How does a small protein grip a surface made of exposed strands, an aromatic ring, prolines and arginines? The site on this META domain-containing protein from Tateyamaria poses that problem, offering backbone groups for hydrogen bonding, nonpolar patches to cover and positive charges to accommodate.

The target sequence is: MIRQCILAAAIVAAAACKSTAAGSGYGGPDTVWRLTTIDGAPAQAKTTLTFPNPGRIAGRAPCNSYFGPLNGTFPRFDAPAIASTRRACPDRSLESRYFAALRAAKSATRNGDTLILSDGSGRQRAVFKRAE

The starting design, a 94-residue minibinder, is: GLEELAEEFRRQFREVLADEPPEDIPEVEVRENPDGSLTATIVARFSTFSFAGAPPGETTVYELTAPTVEKLRRVVRLFLEEIEEAKRERRRRQ

Here is the predicted structure of the unmutated complex.
Amino acid sequence: MIRQCILAAAIVAAAACKSTAAGSGYGGPDTVWRLTTIDGAPAQAKTTLTFPNPGRIAGRAPCNSYFGPLNGTFPRFDAPAIASTRRACPDRSLESRYFAALRAAKSATRNGDTLILSDGSGRQRAVFKRAE
Amino acid sequence: GLEELAEEFRRQFREVLADEPPEDIPEVEVRENPDGSLTATIVARFSTFSFAGAPPGETTVYELTAPTVEKLRRVVRLFLEEIEEAKRERRRRQ
């Protein structure tokens, strides 16, 4: 979704404006990324990642909702601090691994509807498919 | 120390919630985790607006975890911004 407004006929006095629609490497604020793989294993519970505003992540972990700051822009991914609810969670293992993967990630790769978060050694920590 | 940091956060909550019932001010504690990271635990019940999917009046516990004091302050700031947004949403629906 890229919008360009070009005022070609009045170049002497007009600012050519290039309005780039939601086109960050993560998609727009309504784009939902669904976790499919964590540390090389299939994700066993619904887990999502979104980028609702510049500098923010939010989503649903297996038991809790979460949000946090995001440093940098694509392809840099740096989400060192997570705020989450603390609801009862009989099996917290996937959620703990997911939050650890978010905190460890340093970069992102995107290929169409696939988003990959990797740590500083280049290890793939989380793989997502676009749901929206 | 950690208690001084917790009191810093409590002051920030009191400021943002100054126009709300005094019982809506969250409880805040800060601890250092075994790996050296920090966690702020926030026990919140907001009686006049929905917050982060919790309806008015529901008590929810939040854990905010960060590797440094600076990063912890940043996620607390984001939490405070979410409160302000929830209050703005309440106004729009009124």

Every structure and binding outcome here comes from computation, with nothing measured in the laboratory. In the starting model, the binder's third strand pairs with the target's backbone at Ile82, Ser84 and Arg86, while its second helix lies across the target's Arg56, Phe67, Gly68 and Pro69. Each trial makes one swap in the template, meaning the best design so far.

The binder's Lys71, in the second helix, rests against the target's Pro80. Does Lys71His help or hurt binding? It helps, by prediction, and His71 joins the template. Histidine touches the same proline, so the contacts alone do not explain the gain, though a compact ring may suit that surface better than a flexible, charged chain.

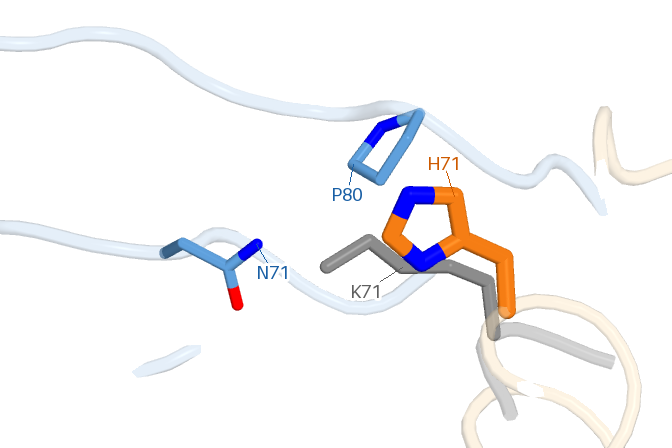
Lys71His near the target's Asn71 and Pro80, with the old side chain gray, the new one orange and target residues blue. These views use one predicted model apiece and draw its polar contacts as dashes; the text goes by what most predictions agree on, which may be fewer bonds.

On the binder's second strand, Thr41 only grazes the target's Arg86. Is Thr41Tyr bad news for binding? No, the prediction is neutral, and threonine stays. Tyrosine also just brushes Arg86, so its extra bulk apparently finds little to hold.

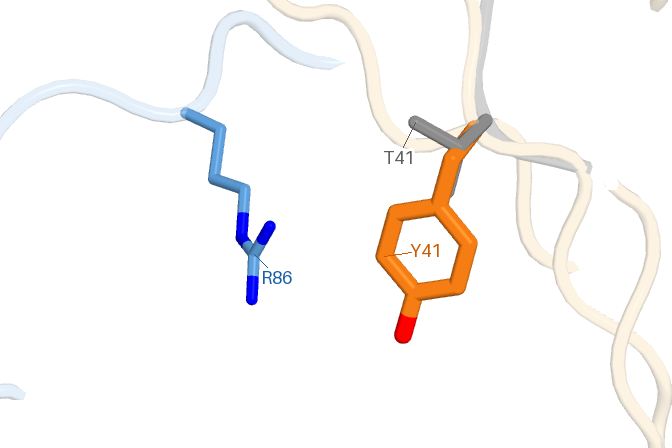
Thr41Tyr beside the target's Arg86.

The binder's Pro67, in the loop after the third strand, sits against the target's Pro80. True or false: does Pro67Ser make a weaker binder? True, predicted binding weakens, and proline is kept. Serine hardly reaches Pro80, and the swap probably gives up both nonpolar contact and the stiffness that proline lends a loop.

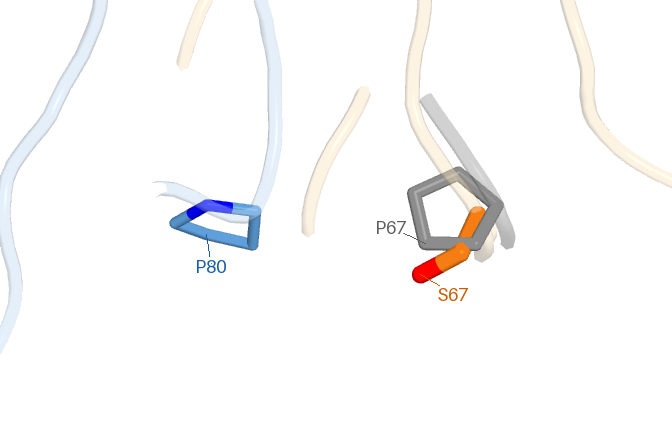
Pro67Ser beside the target's Pro80.

At the end of the third strand, the binder's Ala66 touches the target's Ala81. Is Ala66Val better, worse or the same? It is predicted to be far worse, so alanine remains. Valine still meets Ala81, but the binder's Thr65 loses its backbone hydrogen bond to the target's Ile82, and the binder's Glu82 leaves Phe67 to press against Arg56. The branched side chain seems too large here, prying the paired strands apart.

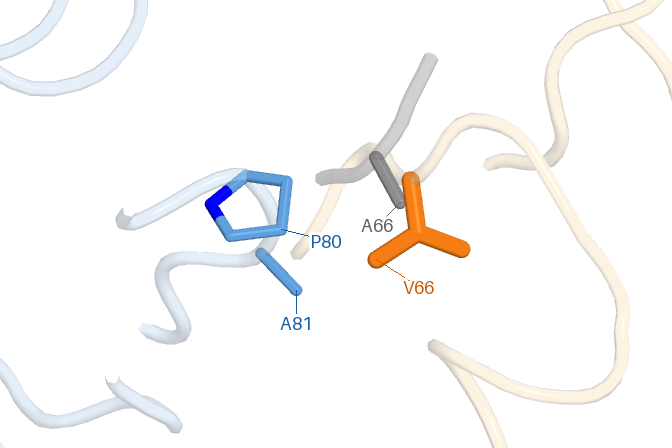
Ala66Val with the target's Pro80 and Ala81.

The binder's Glu82, in the second helix, forms a salt bridge with the target's Arg56 and leans on Phe67. Will Glu82Val hurt or help? Modelled binding improves, and Val82 enters the template. Valine keeps the Phe67 contact, while the binder's Glu85, a turn along the helix, takes up a salt bridge with Arg56. The gain may come from moving the acid away from the aromatic ring while still giving the arginine a partner.

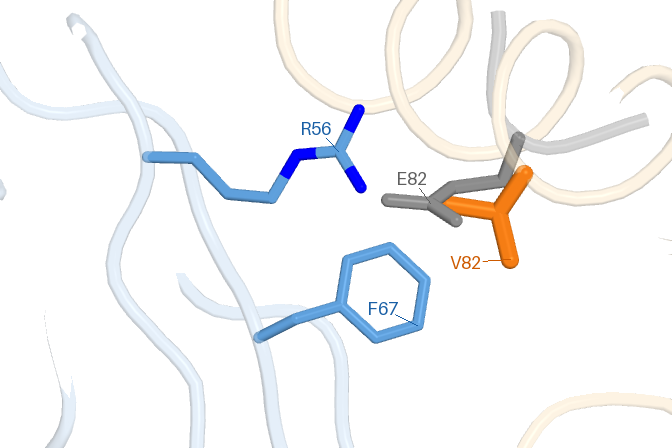
Glu82Val with the target's Arg56 and Phe67.

In the same helix, the binder's Arg74 touches the target's Pro69 and hydrogen bonds to Asn71. Does reversing its charge with Arg74Glu spell trouble? No, predicted binding holds about level, and the template keeps arginine. Glutamate loses the hydrogen bond but still lies on Pro69, suggesting that the bond contributes little.

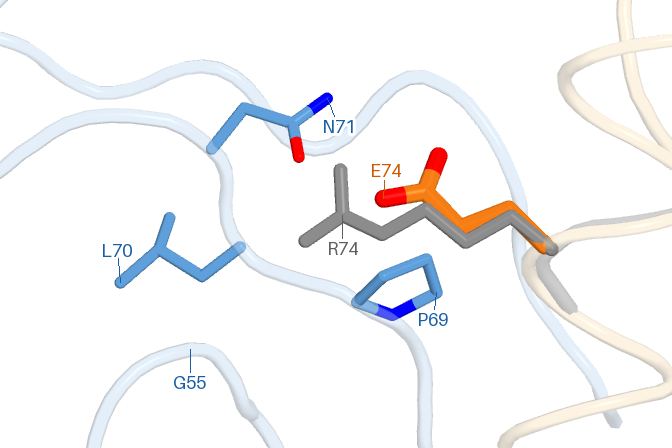
Arg74Glu among the target's Gly55, Pro69, Leu70 and Asn71.

The binder's Tyr62, on the third strand, covers the target's Thr85. Is it true that Tyr62Ser weakens binding? No, the prediction barely shifts, and tyrosine stays. Serine only skims Ser84 and Thr85. The binder's Thr60 also loses Thr85 and its Glu58 loses a salt bridge to Arg87, while the backbone of its Ala52 gains a hydrogen bond to that arginine. This end of the interface seems able to rearrange at little cost.

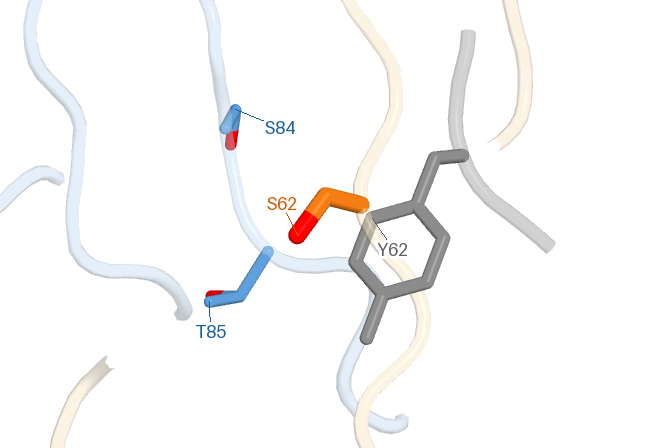
Tyr62Ser with the target's Ser84 and Thr85.

Midway along the second helix, the binder's Leu78 nestles against the target's Arg56, Phe67, Gly68 and Pro69. Does Leu78Tyr come out better, worse or the same? Worse, in the prediction, so leucine is retained. Tyrosine reaches the same residues, but the binder's Val75 loses touch with the target's Ala83. The larger ring may prop the helix away from the surface.

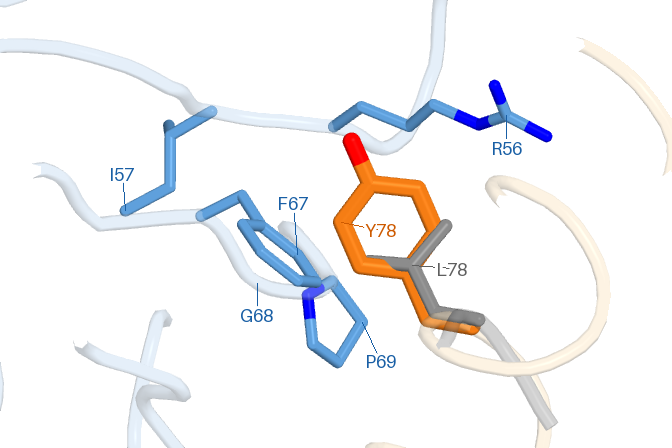
Leu78Tyr among the target's Arg56, Ile57, Phe67, Gly68 and Pro69.

On the third strand, the binder's Val61 lies against the target's Arg86 and shares a backbone hydrogen bond with it. Does Val61Ala hurt or help? Neither, as computed, and valine stays. Alanine preserves both interactions, as is reasonable when the hydrogen bond belongs to the main chain.

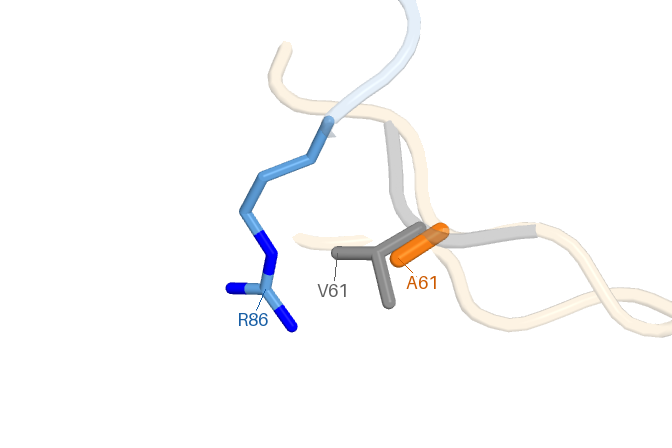
Val61Ala beside the target's Arg86.

Further along that strand, the binder's Glu63 makes a backbone hydrogen bond to the target's Ser84, and both touches Arg86 and forms a salt bridge with it. Is Glu63Ala bad news? No, expected binding is about unchanged, and so the template stands. Alanine gives up the salt bridge but keeps the rest. Exposed charge pairs often add little, because water competes for both partners.

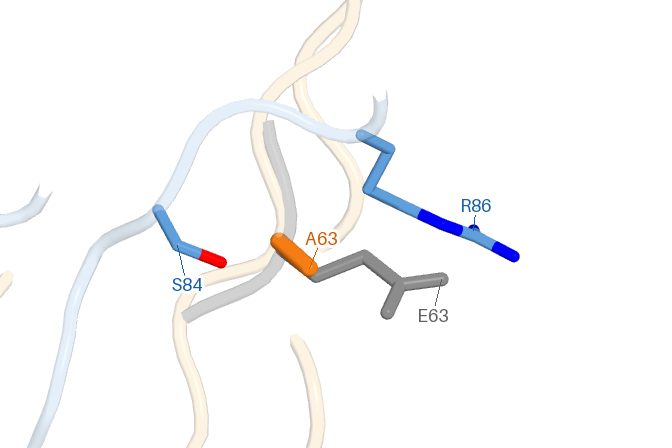
Glu63Ala with the target's Ser84 and Arg86.

Back on the helix, the binder's Arg74 still touches the target's Pro69 and bonds to Asn71. True or false: does Arg74Leu weaken the binder? False, its predicted binding hardly moves, and arginine remains. Like glutamate, leucine keeps Pro69 and drops the hydrogen bond, so covering the proline may be all this position needs to do.

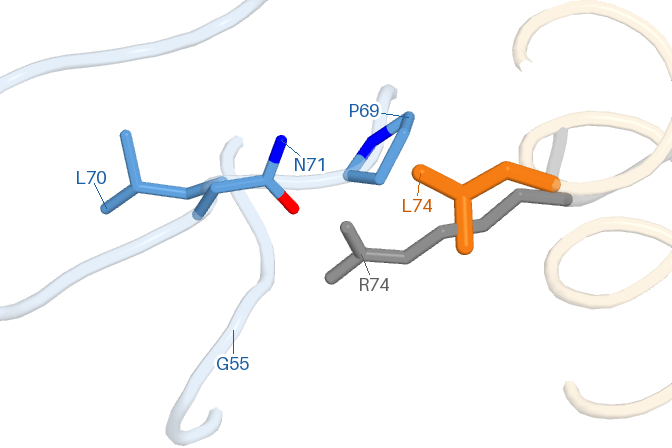
Arg74Leu among the target's Gly55, Pro69, Leu70 and Asn71.

The binder's Pro34 sits in a loop with no lasting target contact. Is Pro34Asp better, worse or the same? It is computed to be about the same, and is not carried forward. Aspartate makes no steady contact either. The salt bridge from the binder's Glu58 to the target's Arg87 disappears, again suggesting that this pair is dispensable.

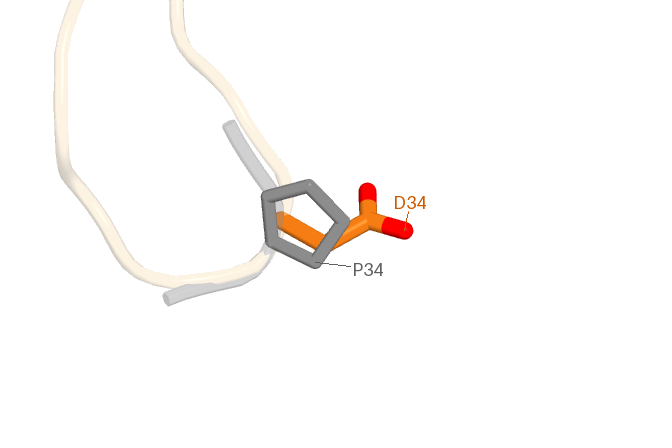
Pro34Asp, with no target residue close enough to draw.

The binder's Glu63 still pairs with the target's Ser84 backbone and Arg86 side chain. Would Glu63Tyr help or hurt? Neither, by prediction, and glutamate stays. Tyrosine keeps the backbone bond, lies against Arg86 and hydrogen bonds to it in place of the salt bridge. Since alanine does as well, these side-chain contacts probably count for little.

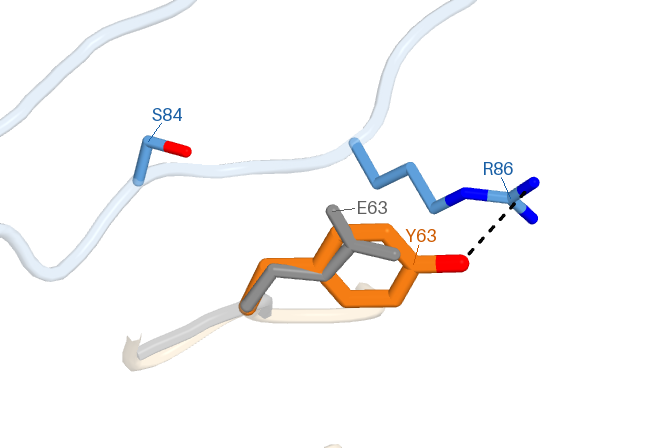
Glu63Tyr with the target's Ser84 and Arg86.

Glu63Lys puts a positive charge where the binder's glutamate pairs with the target's Arg86. Is that bad for binding? No, the modelled result is neutral, and the template is unchanged. Lysine loses contact with Arg86 but keeps the backbone bond to Ser84. That bond is common to every residue tried here, and is likely the position's main contribution.

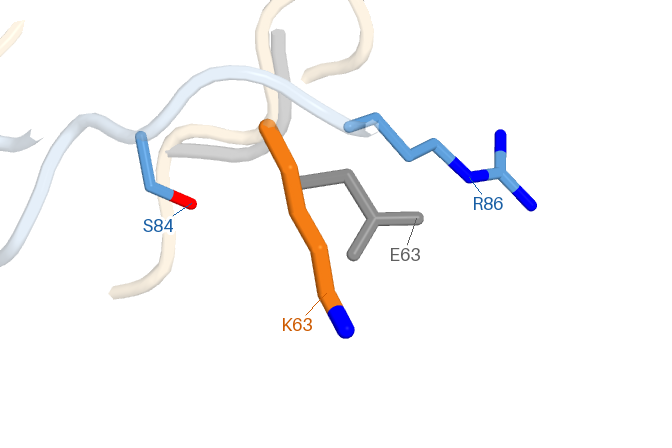
Glu63Lys with the target's Ser84 and Arg86.

Val61Leu enlarges the binder side chain that rests on the target's Arg86. Is it true that this weakens binding? No, predicted binding stays much the same, and valine is kept. Leucine maintains the contact and the backbone bond, and the binder's Phe51 now reaches the target's Phe67 without evident benefit. With alanine also tolerated, size seems to matter little here.

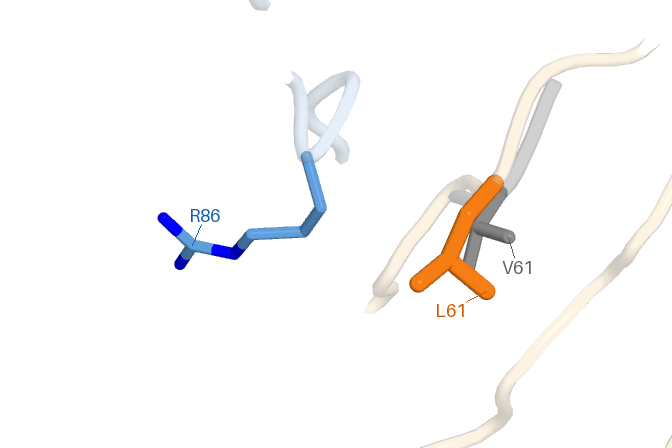
Val61Leu beside the target's Arg86.

The binder's Val82 rests on the target's Phe67. Is Val82Arg better, worse or the same? About the same, the prediction says, and valine stays. Arginine also lies against Phe67, perhaps through its hydrocarbon stem. The earlier gain therefore seems to owe more to removing glutamate than to anything special about valine.

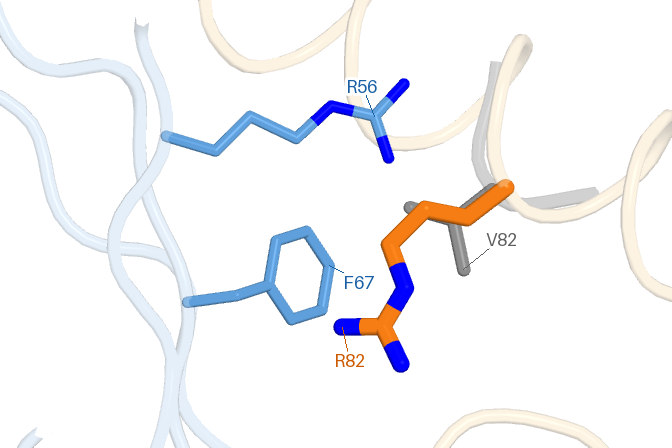
Val82Arg with the target's Arg56 and Phe67.

The best design carries Lys71His and Glu82Val. It is predicted to bind far better than the starting design, and its interface is modelled with confidence.

Its sequence is: GLEELAEEFRRQFREVLADEPPEDIPEVEVRENPDGSLTATIVARFSTFSFAGAPPGETTVYELTAPTVEHLRRVVRLFLEVIEEAKRERRRRQ

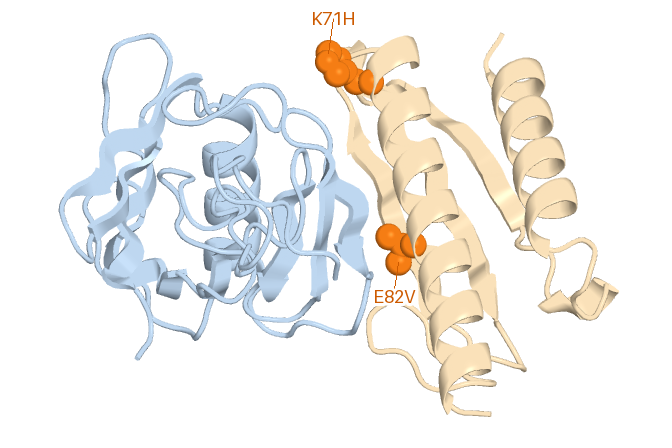
The whole final complex, with the target pale blue, the binder pale orange and the side chains that differ from the start as orange spheres.

What, then, does this target want? The predictions favor a strand whose backbone, at binder positions 61, 63 and 65, pairs with the target's Arg86, Ser84 and Ile82. Side chains at 61 to 63 can vary, but position 66 appears to need something as small as alanine. Against the target's Pro80, they favor proline at 67 and histidine at 71.

On the helix, they favor leucine at 78 over the patch from Phe67 to Pro69, flanked by the untested Val75 and Phe79. Position 82 does well with valine or arginine against Phe67, leaving Glu81 and Glu85 to pair with Arg56. Position 74 accepts varied chemistry, and the salt bridges to Arg86 and Arg87 look optional. What they disfavor is added bulk at 66 or 78, serine at 67 and glutamate at 82.